# Mutating a minibinder against a Streptomycetaceae cyclase

The target is a cyclase from Streptomycetaceae.

Target sequence: MSMVKESVDVAVPLHAAYNQWTLAEEFPRFMEGVDSVSRLDSRHNHWQTSIDGVTREFDTEIVDQEPEELIAWRGMDGEAERKEVVTFRRLDPGHTRVTLAVDLRPAGPGEKAADVRGEVDRRVKGDLRRFKEYVEERARGRGGAG

Starting binder: PRYRLIIRLLAGDDPDAAERRRRRILRLASRLIDLFGDTVDAEDLLEIIVSLAEAIQSNGPGSVEFEFELVPVD

Structure prediction before any mutation:
Amino acid sequence: MSMVKESVDVAVPLHAAYNQWTLAEEFPRFMEGVDSVSRLDSRHNHWQTSIDGVTREFDTEIVDQEPEELIAWRGMDGEAERKEVVTFRRLDPGHTRVTLAVDLRPAGPGEKAADVRGEVDRRVKGDLRRFKEYVEERARGRGGAG
Amino acid sequence: PRYRLIIRLLAGDDPDAAERRRRRILRLASRLIDLFGDTVDAEDLLEIIVSLAEAIQSNGPGSVEFEFELVPVD
């Protein structure tokens, strides 16, 4: 397997789910290990992460964006270590399926591909679960009261 | 890109809408093939493309049924 693909169904309209994923600066609110994301321009973001005690900084480029259908981005550092796409499917007027797909780099020396896949899969599932909680809470909270 | 997407219309009640939808799917899928085609297995890539096609179908008007196939490019 060369990628992980996971989905979550969220109780918000299509536009709300999509719009939340355009707000990259809010990714730290639901993505584990992401300390900050700053917008450099309309297609580029700067990330700071702390995963397993390792702090990294890197830039990403949005390579495709179709309103309410998909956003795709890739890492710009070195080997383009991560390519990601999120897609949005309307289930009904108040429910949306969000699917996140992430490619996997080959396992390193002494490392099993299945272990790499399992770790990434756990992270993607967790991030989608937190995204669901975050976006649904905001929809109920009516923005202004926080 | 190492793959080309083939889309076959199985059913639909509006040929013009089906063709617009088919072209939109082909265009967006081509970009996903370019992005992932060197690093992702054909089966996984097809699953992403099907997810995209379903999103395009569910977000637009009308009912249409397509069949999808990725084929290697010589």
């Amino acid at each position: 397997m060369s990628m992980v693909k996971e989905s979550v169904d969220v109780a918000v309209p299509l536009h709300a789910a999509y719009n939340q994923w355009t707000l990259a600066e809010e990714f730290p609110r639901f993505m584990e290990g992401v300390d900050s994301v700053s917008r450099l321009d309309s297609r580029h973001n700067h990330w700071q992460t702390s995963i397993d005690g390792v702090t990294r900084e890197f830039d990403t480029e949005i390579v495709d964006q179709e309103p309410e259908e998909l956003i795709a981005w890739r890492g710009m550092d070195g080997e383009a270590e991560r390519k990601e796409v999120v897609t949005f499917r309307r289930l009904d007027p108040g429910h949306t399926r969000v699917t996140l797909a992430v490619d996997l780099r080959p396992a390193g020396p002494g490392e099993k591909a299945a272990d790499v896949r399992g770790e990434v899969d756990r992270r993607v599932k967790g991030d989608l679960r937190r995204f669901k909680e975050y976006v649904e809470e905001r929809a109920r909270g009516r923005g202004g009261a926080g | 890109p190492r793959y080309r997407l083939i889309i076959r219309l199985l059913a639909g009640d509006d040929p013009d809408a089906a063709e617009r939808r088919r072209r939109r799917i082909l265009r967006l899928a081509s970009r996903l093939i370019d992005l992932f085609g060197d690093t992702v297995d054909a089966e996984d890539l097809l699953e992403i493309i099907v997810s995209l096609a379903e999103a395009i179908q569910s977000n637009g008007p009308g009912s249409v049924e397509f069949e999808f196939e990725l084929v290697p490019v010589d």

Every structure here, and every gain, loss or tie, is computed rather than measured.

## Round 1: arginine 24 to histidine, asparagine 59 to arginine

Problem: The binder's Arg24 forms salt bridges with target Glu66 and Glu69, while its Asn59 hydrogen-bonds to the target backbone at Glu68 and Arg90. Does it bind better with these mutations?

Solution: Yes, it is predicted to, and becomes the current lead. His24 hydrogen-bonds to target Glu69, and Arg59 meets target Leu14 and pairs with Glu68 and Glu69. Arginine plausibly suits this acidic patch, though either mutation could be responsible.

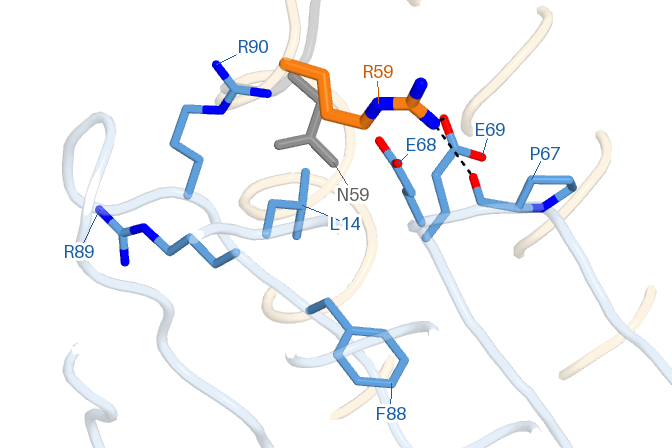
Asparagine 59 (gray) to arginine (orange), with target residues including Leu14, Glu68 and Glu69 in blue. These views use one predicted model apiece and draw its polar contacts as dashes; the description keeps to bonds found in a majority of the models.

## Round 2: proline 15 to glutamate, leucine 28 to valine, valine 40 to leucine, aspartate 74 to asparagine

Problem: Binder Leu28 rests against target Glu66 and Leu70, and Val40 against target Met3; the other two make no lasting contact. What happens to binding with all four mutations?

Solution: It improves in the prediction, and all four are kept. Val28 retains only the Glu66 contact, while Leu40 spans target Ser2, Met3 and Asp103. The longer leucine may fill this site better.

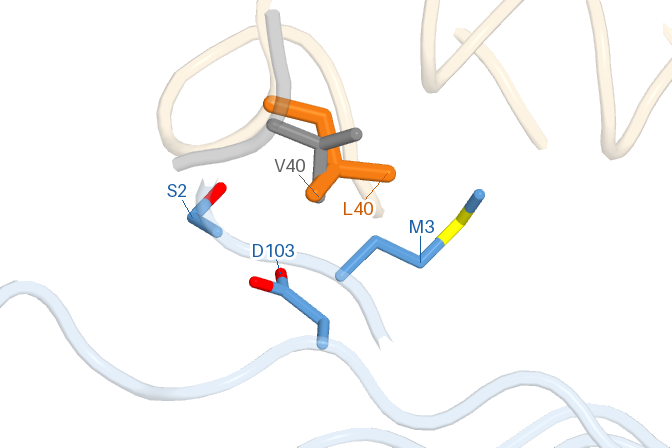
Valine 40 to leucine, beside target Ser2, Met3 and Asp103.

## Round 3: threonine 39 to serine, isoleucine 56 to tyrosine

Problem: Binder Thr39 hydrogen-bonds to target Ser2 and Asp103, and Ile56 leans on target Glu69. Is the binder improved by this pair?

Solution: It appears not; predicted binding worsens sharply, and the current lead stays. No reliable complex emerges, so contacts cannot say why, though tyrosine may be too bulky.

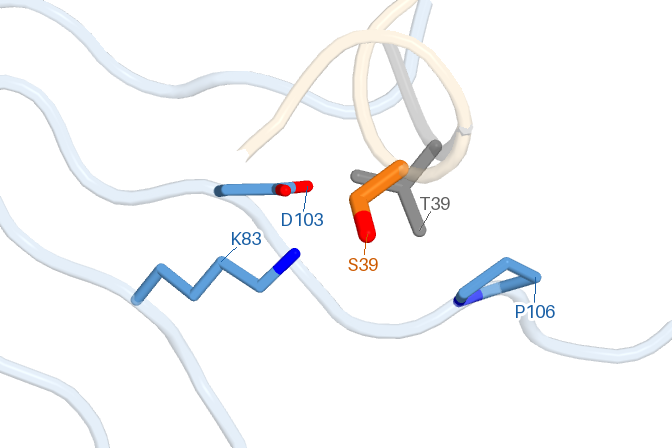
Threonine 39 to serine, overlaid on the earlier pose near target Lys83 and Asp103.

## Round 4: arginine 31 to serine, alanine 55 to histidine, serine 58 to alanine, arginine 59 to lysine

Problem: Binder Arg31 pairs with target Asp64 and Glu66, and Arg59 with target Glu69. Binder Ala55 grazes the surface, and Ser58 hydrogen-bonds to target Arg90's backbone. Does the mutant bind better?

Solution: No, it is predicted to be far worse and is dropped. Its placement is uncertain, but losing Arg31's charge and Ser58's hydroxyl could contribute.

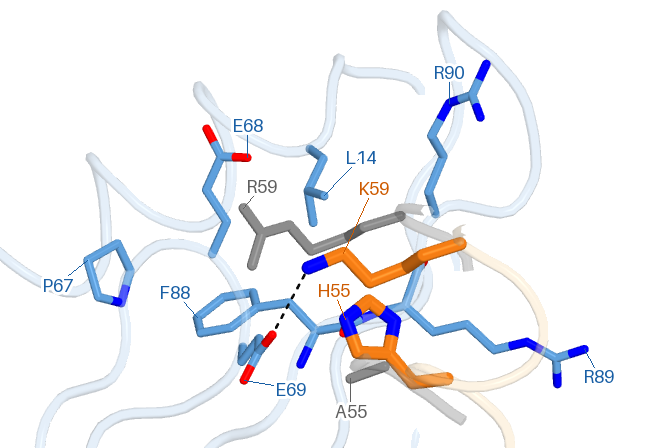
Alanine 55 to histidine and arginine 59 to lysine, near target Glu68, Glu69 and Arg89.

## Round 5: tyrosine 3 to phenylalanine, leucine 52 to alanine

Problem: Binder Tyr3, on a strand, has no steady target partner; Leu52, in the second helix, touches target Leu70. What happens to binding if both change?

Solution: Predicted binding improves, giving a new current lead. Ala52 only brushes target Leu70 and Thr87, but binder Ala55 and Arg59 gain packing against target Glu69 and Glu68, respectively. A smaller side chain may let the helix settle.

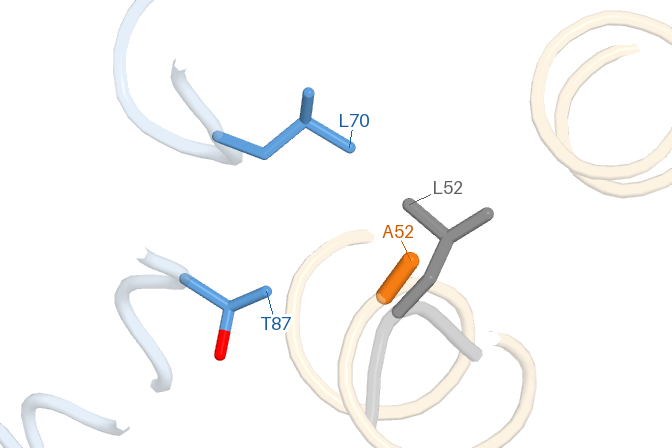
Leucine 52 to alanine, beside target Leu70 and Thr87.

## Round 6: valine 28 to isoleucine, aspartate 44 to alanine, glutamate 47 to aspartate, serine 51 to asparagine

Problem: Binder Val28 touches target Glu66, Asp44 and Glu47 share target Met3, and Ser51 skims target Lys5, Thr87 and Thr99. Do these mutations improve the binder?

Solution: It appears not; modelled binding worsens, so none is kept. Asn51 hydrogen-bonds to target Thr87, but binder Thr39 loses its bond to target Ser2 and the second helix sheds some packing, perhaps outweighing that gain.

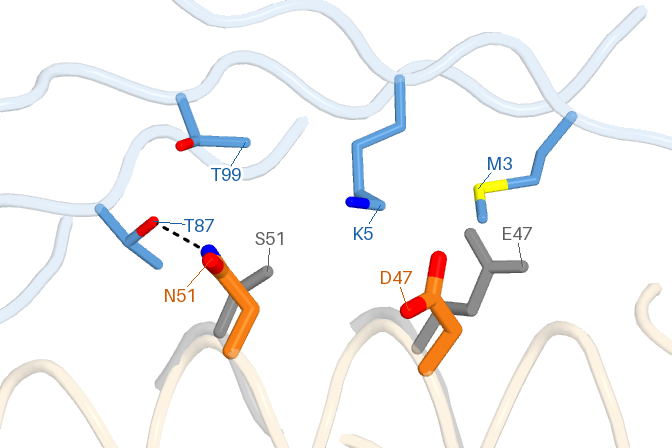
Glutamate 47 to aspartate and serine 51 to asparagine, near target Met3, Lys5 and Thr87.

## Round 7: leucine 35 to methionine, aspartate 44 to proline, glutamate 54 to arginine, arginine 59 to tyrosine

Problem: Binder Leu35 contacts target Val63 and Lys83, and Asp44 target Met3. Binder Glu54 pairs with target Arg89, and Arg59 with target Glu68 and Glu69. Does the mutant bind better?

Solution: No, it computes as far worse, with no dependable pose, and is discarded. Lost salt bridges and repulsion between Arg54 and target Arg89 are plausible causes.

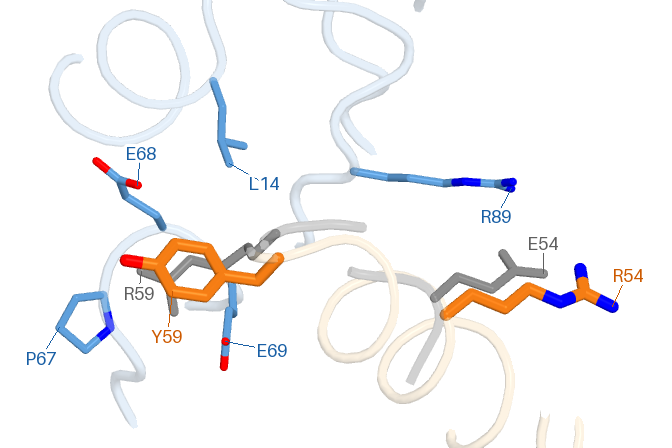
Arginine 59 to tyrosine and glutamate 54 to arginine, near target Glu68, Glu69 and Arg89.

## Round 8: arginine 2 to glycine, glutamine 57 to threonine

Problem: Neither binder residue steadily touches the target. What happens to binding if we replace them?

Solution: Nothing really; the prediction is roughly unchanged, and the current lead stands. The replacements also lack steady contacts, which probably explains the tie.

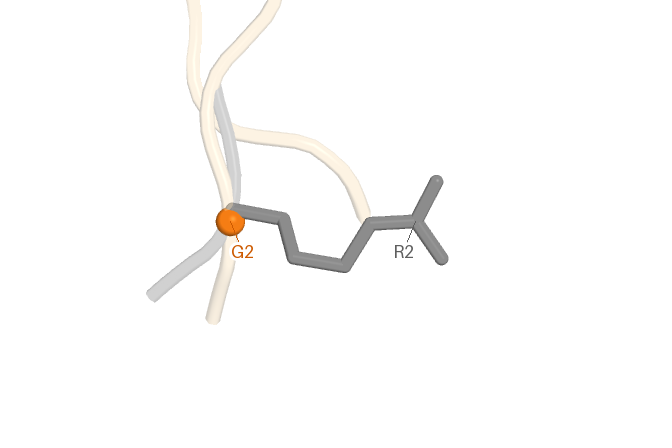
Arginine 2 to glycine, with no target residue near enough to draw.

## Round 9: valine 28 to serine, leucine 32 to proline, leucine 35 to histidine, glutamate 54 to aspartate

Problem: Along the binder's first helix, Val28 meets target Glu66, Leu32 grazes target Val85, and Leu35 covers target Val63 and Lys83. Binder Glu54 pairs with target Arg89. Is this set an improvement?

Solution: It appears not; predicted binding falls steeply, and the set is dropped. The binder cannot be placed reliably; proline may disrupt the helix.

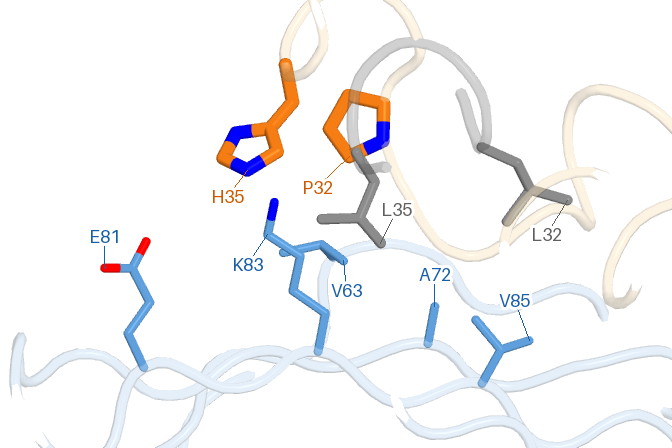
Leucine 35 to histidine and leucine 32 to proline, overlaid on the earlier pose near target Val63, Lys83 and Val85.

## Round 10: arginine 31 to asparagine, phenylalanine 36 to lysine, glutamate 54 to tyrosine, serine 58 to tyrosine

Problem: Binder Arg31 and Glu54 form salt bridges, Phe36 lies across target Lys83, Val85 and Asp103, and Ser58 sits against target Arg89 and Arg90. Does the binder do better with these mutations?

Solution: No, expected binding is much weaker, and nothing carries forward. No trustworthy pose remains, possibly because charge pairs and aromatic packing vanish together.

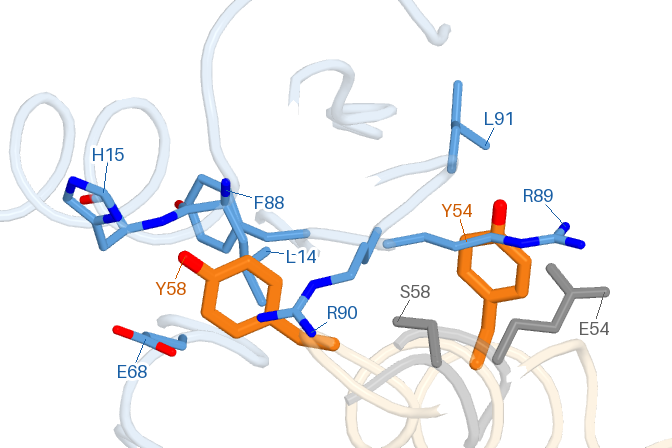
Serine 58 and glutamate 54 to tyrosine, overlaid on the earlier pose near target Arg89 and Arg90.

## Round 11: glutamate 47 to alanine, alanine 55 to isoleucine

Problem: Binder Glu47 lies against target Met3 and Lys5, and Ala55 against target Glu69. What happens to binding with this pair?

Solution: It gets far weaker in the model, so the current lead holds. Ile55 adds contact with target Thr87, but Ala47 disengages, and binder Asp44 and Ile48 lose packing. Bulk at 55 may lever the helix's beginning away.

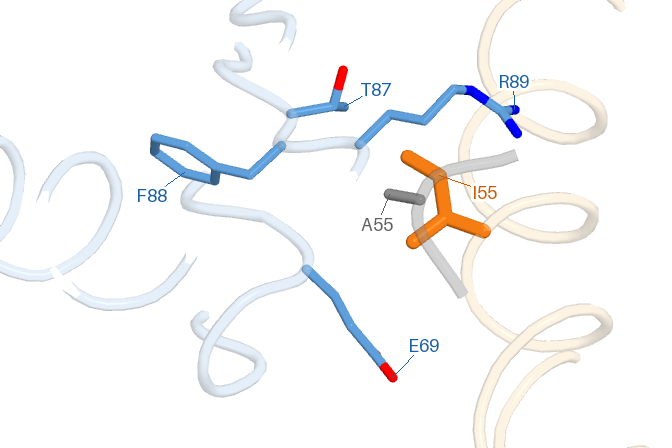
Alanine 55 to isoleucine, beside target Glu69, Thr87 and Arg89.

## Round 12: leucine 32 to asparagine, leucine 40 to threonine, glutamate 54 to tyrosine, alanine 55 to arginine

Problem: Binder Leu32 brushes target Val85, Leu40 covers target Met3 and Asp103, and Glu54 and Ala55 meet target Arg89 and Glu69, respectively. Is the binder improved by changing them?

Solution: It appears not; computed binding worsens greatly, and the variant is set aside. Without a credible pose the cause is unclear, though replacing leucines with polar residues may weaken packing.

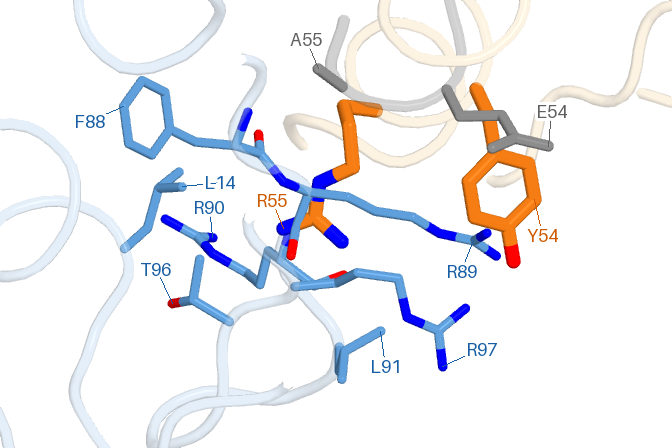
Alanine 55 to arginine and glutamate 54 to tyrosine, overlaid on the earlier pose near target Phe88 and Arg89.

## Round 13: serine 51 to glutamine, isoleucine 56 to glutamine

Problem: Binder Ser51 lightly touches target Lys5, Thr87 and Thr99, while Ile56 contacts target Glu69. Does the binder bind better with two glutamines?

Solution: No, the prediction is far worse, and neither is kept. Gln51 hydrogen-bonds to target Thr87, Arg97 and Thr99, and Gln56 reaches target Leu14. However, the binder shifts and its Thr39 loses its hydrogen bonds, suggesting that the new contacts compromise the overall fit.

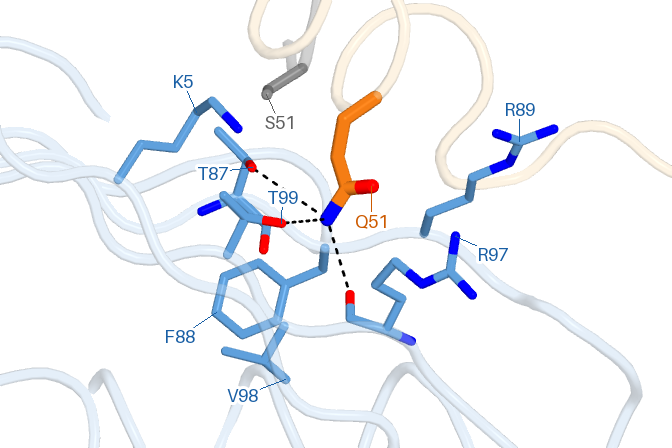
Serine 51 to glutamine, near target Thr87, Arg97 and Thr99.

## Round 14: histidine 24 to phenylalanine, alanine 52 to proline

Problem: Binder His24 hydrogen-bonds to target Glu69, and Ala52 skims target Leu70 and Thr87. What happens to binding after these mutations?

Solution: Predicted binding gets much weaker, and the current lead remains. No convincing complex forms, perhaps because phenylalanine cannot make that hydrogen bond and proline strains the helix.

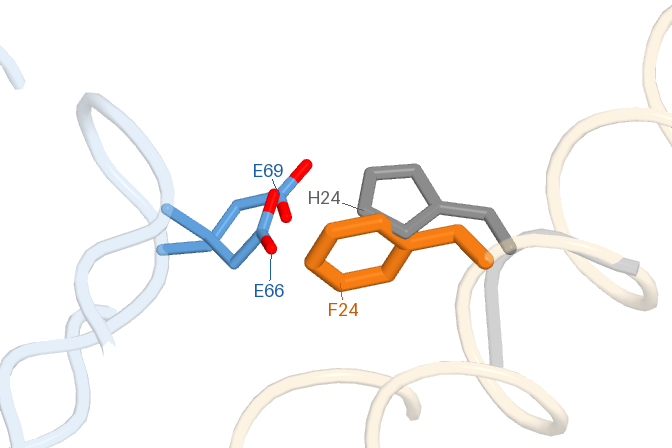
Histidine 24 to phenylalanine, overlaid on the earlier pose near target Glu66 and Glu69.

## Round 15: glutamate 47 to proline, arginine 59 to asparagine

Problem: Binder Glu47 touches target Met3 and Lys5, and Arg59 pairs with target Glu68 and Glu69. Is the binder improved by these mutations?

Solution: It appears not; predicted binding hardly changes, so neither is adopted. Pro47 still touches Lys5, and Asn59 hydrogen-bonds to the target backbone at Glu68, Phe88 and Arg90, possibly offsetting the lost salt bridges.

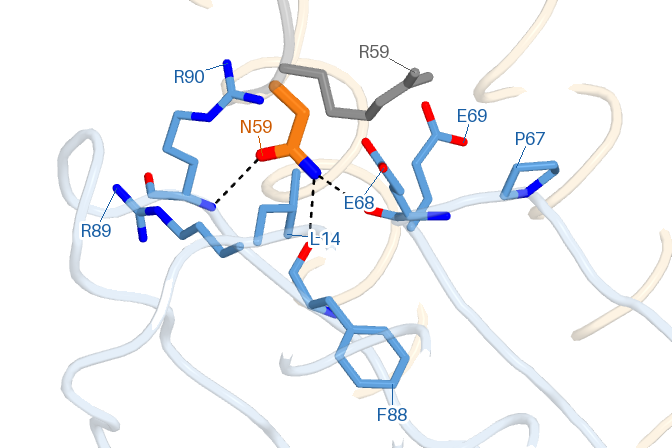
Arginine 59 to asparagine, near target Glu68, Phe88 and Arg90.

## Round 16: arginine 31 to lysine, alanine 52 to isoleucine

Problem: Binder Arg31 lies against target Asp64 and pairs with it and Glu66; binder Ala52 grazes target Leu70 and Thr87. Does the mutant bind better?

Solution: No, it is modelled as far worse and is dropped. Lys31 keeps the salt bridges but not the packing, and Ile52 presses on Leu70 and Thr87. Binder Ala55 and Arg59 lose the packing gained in round 5, suggesting that bulk at 52 interferes.

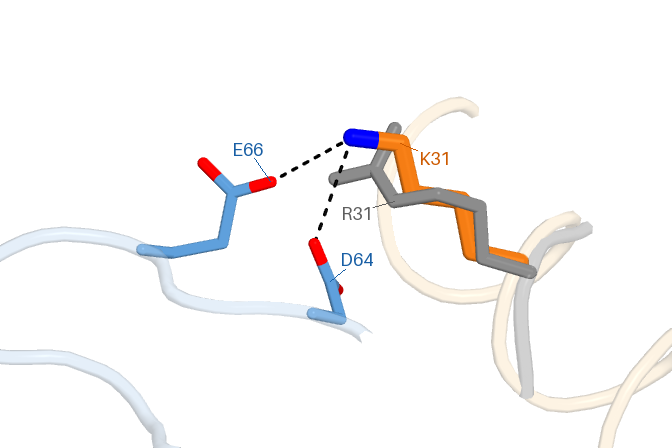
Arginine 31 to lysine, beside target Asp64 and Glu66.

## What this target wants from a binder

The best design comes from round 5 and also carries the mutations of rounds 1 and 2. Its predicted binding is far better than the starting binder's.

Final sequence: PRFRLIIRLLAGDDEDAAERRRRHILRVASRLIDLFGDTLDAEDLLEIIVSAAEAIQSRGPGSVEFEFELVPVN

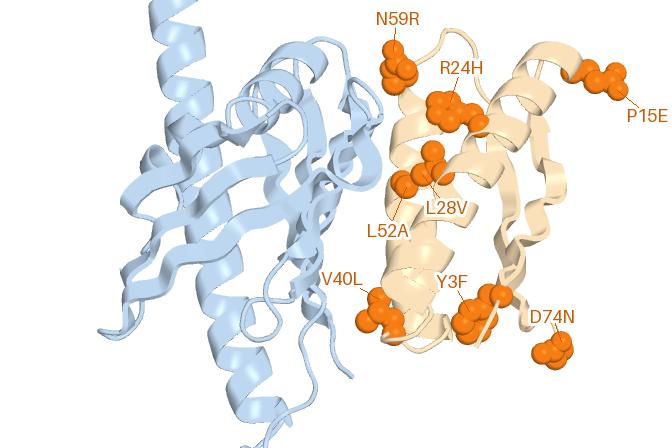
The final complex, with the target pale blue, the binder pale orange and mutated side chains as orange spheres.

The predictions favor complementary polar partners: binder Arg31 for target Asp64 and Glu66, Glu54 for target Arg89, and His24 for target Glu69. Binder position 59 appears to accept arginine for salt bridges or asparagine for backbone hydrogen bonds, while Thr39 and Ser58 supply further hydrogen bonds. Hydrophobic binder residues provide packing: Leu35 and Phe36 around target Val63, Lys83 and Val85, and Leu40 and Ile48 around target Met3.

They also favor small side chains at binder positions 51, 52, 55 and 58. Because mutations always come in groups, these individual preferences are inferences. The predicted hazards are crowding that face of the second helix, placing proline at 32 or 52, making the hydrophobic contacts polar, and removing salt bridges without compensation.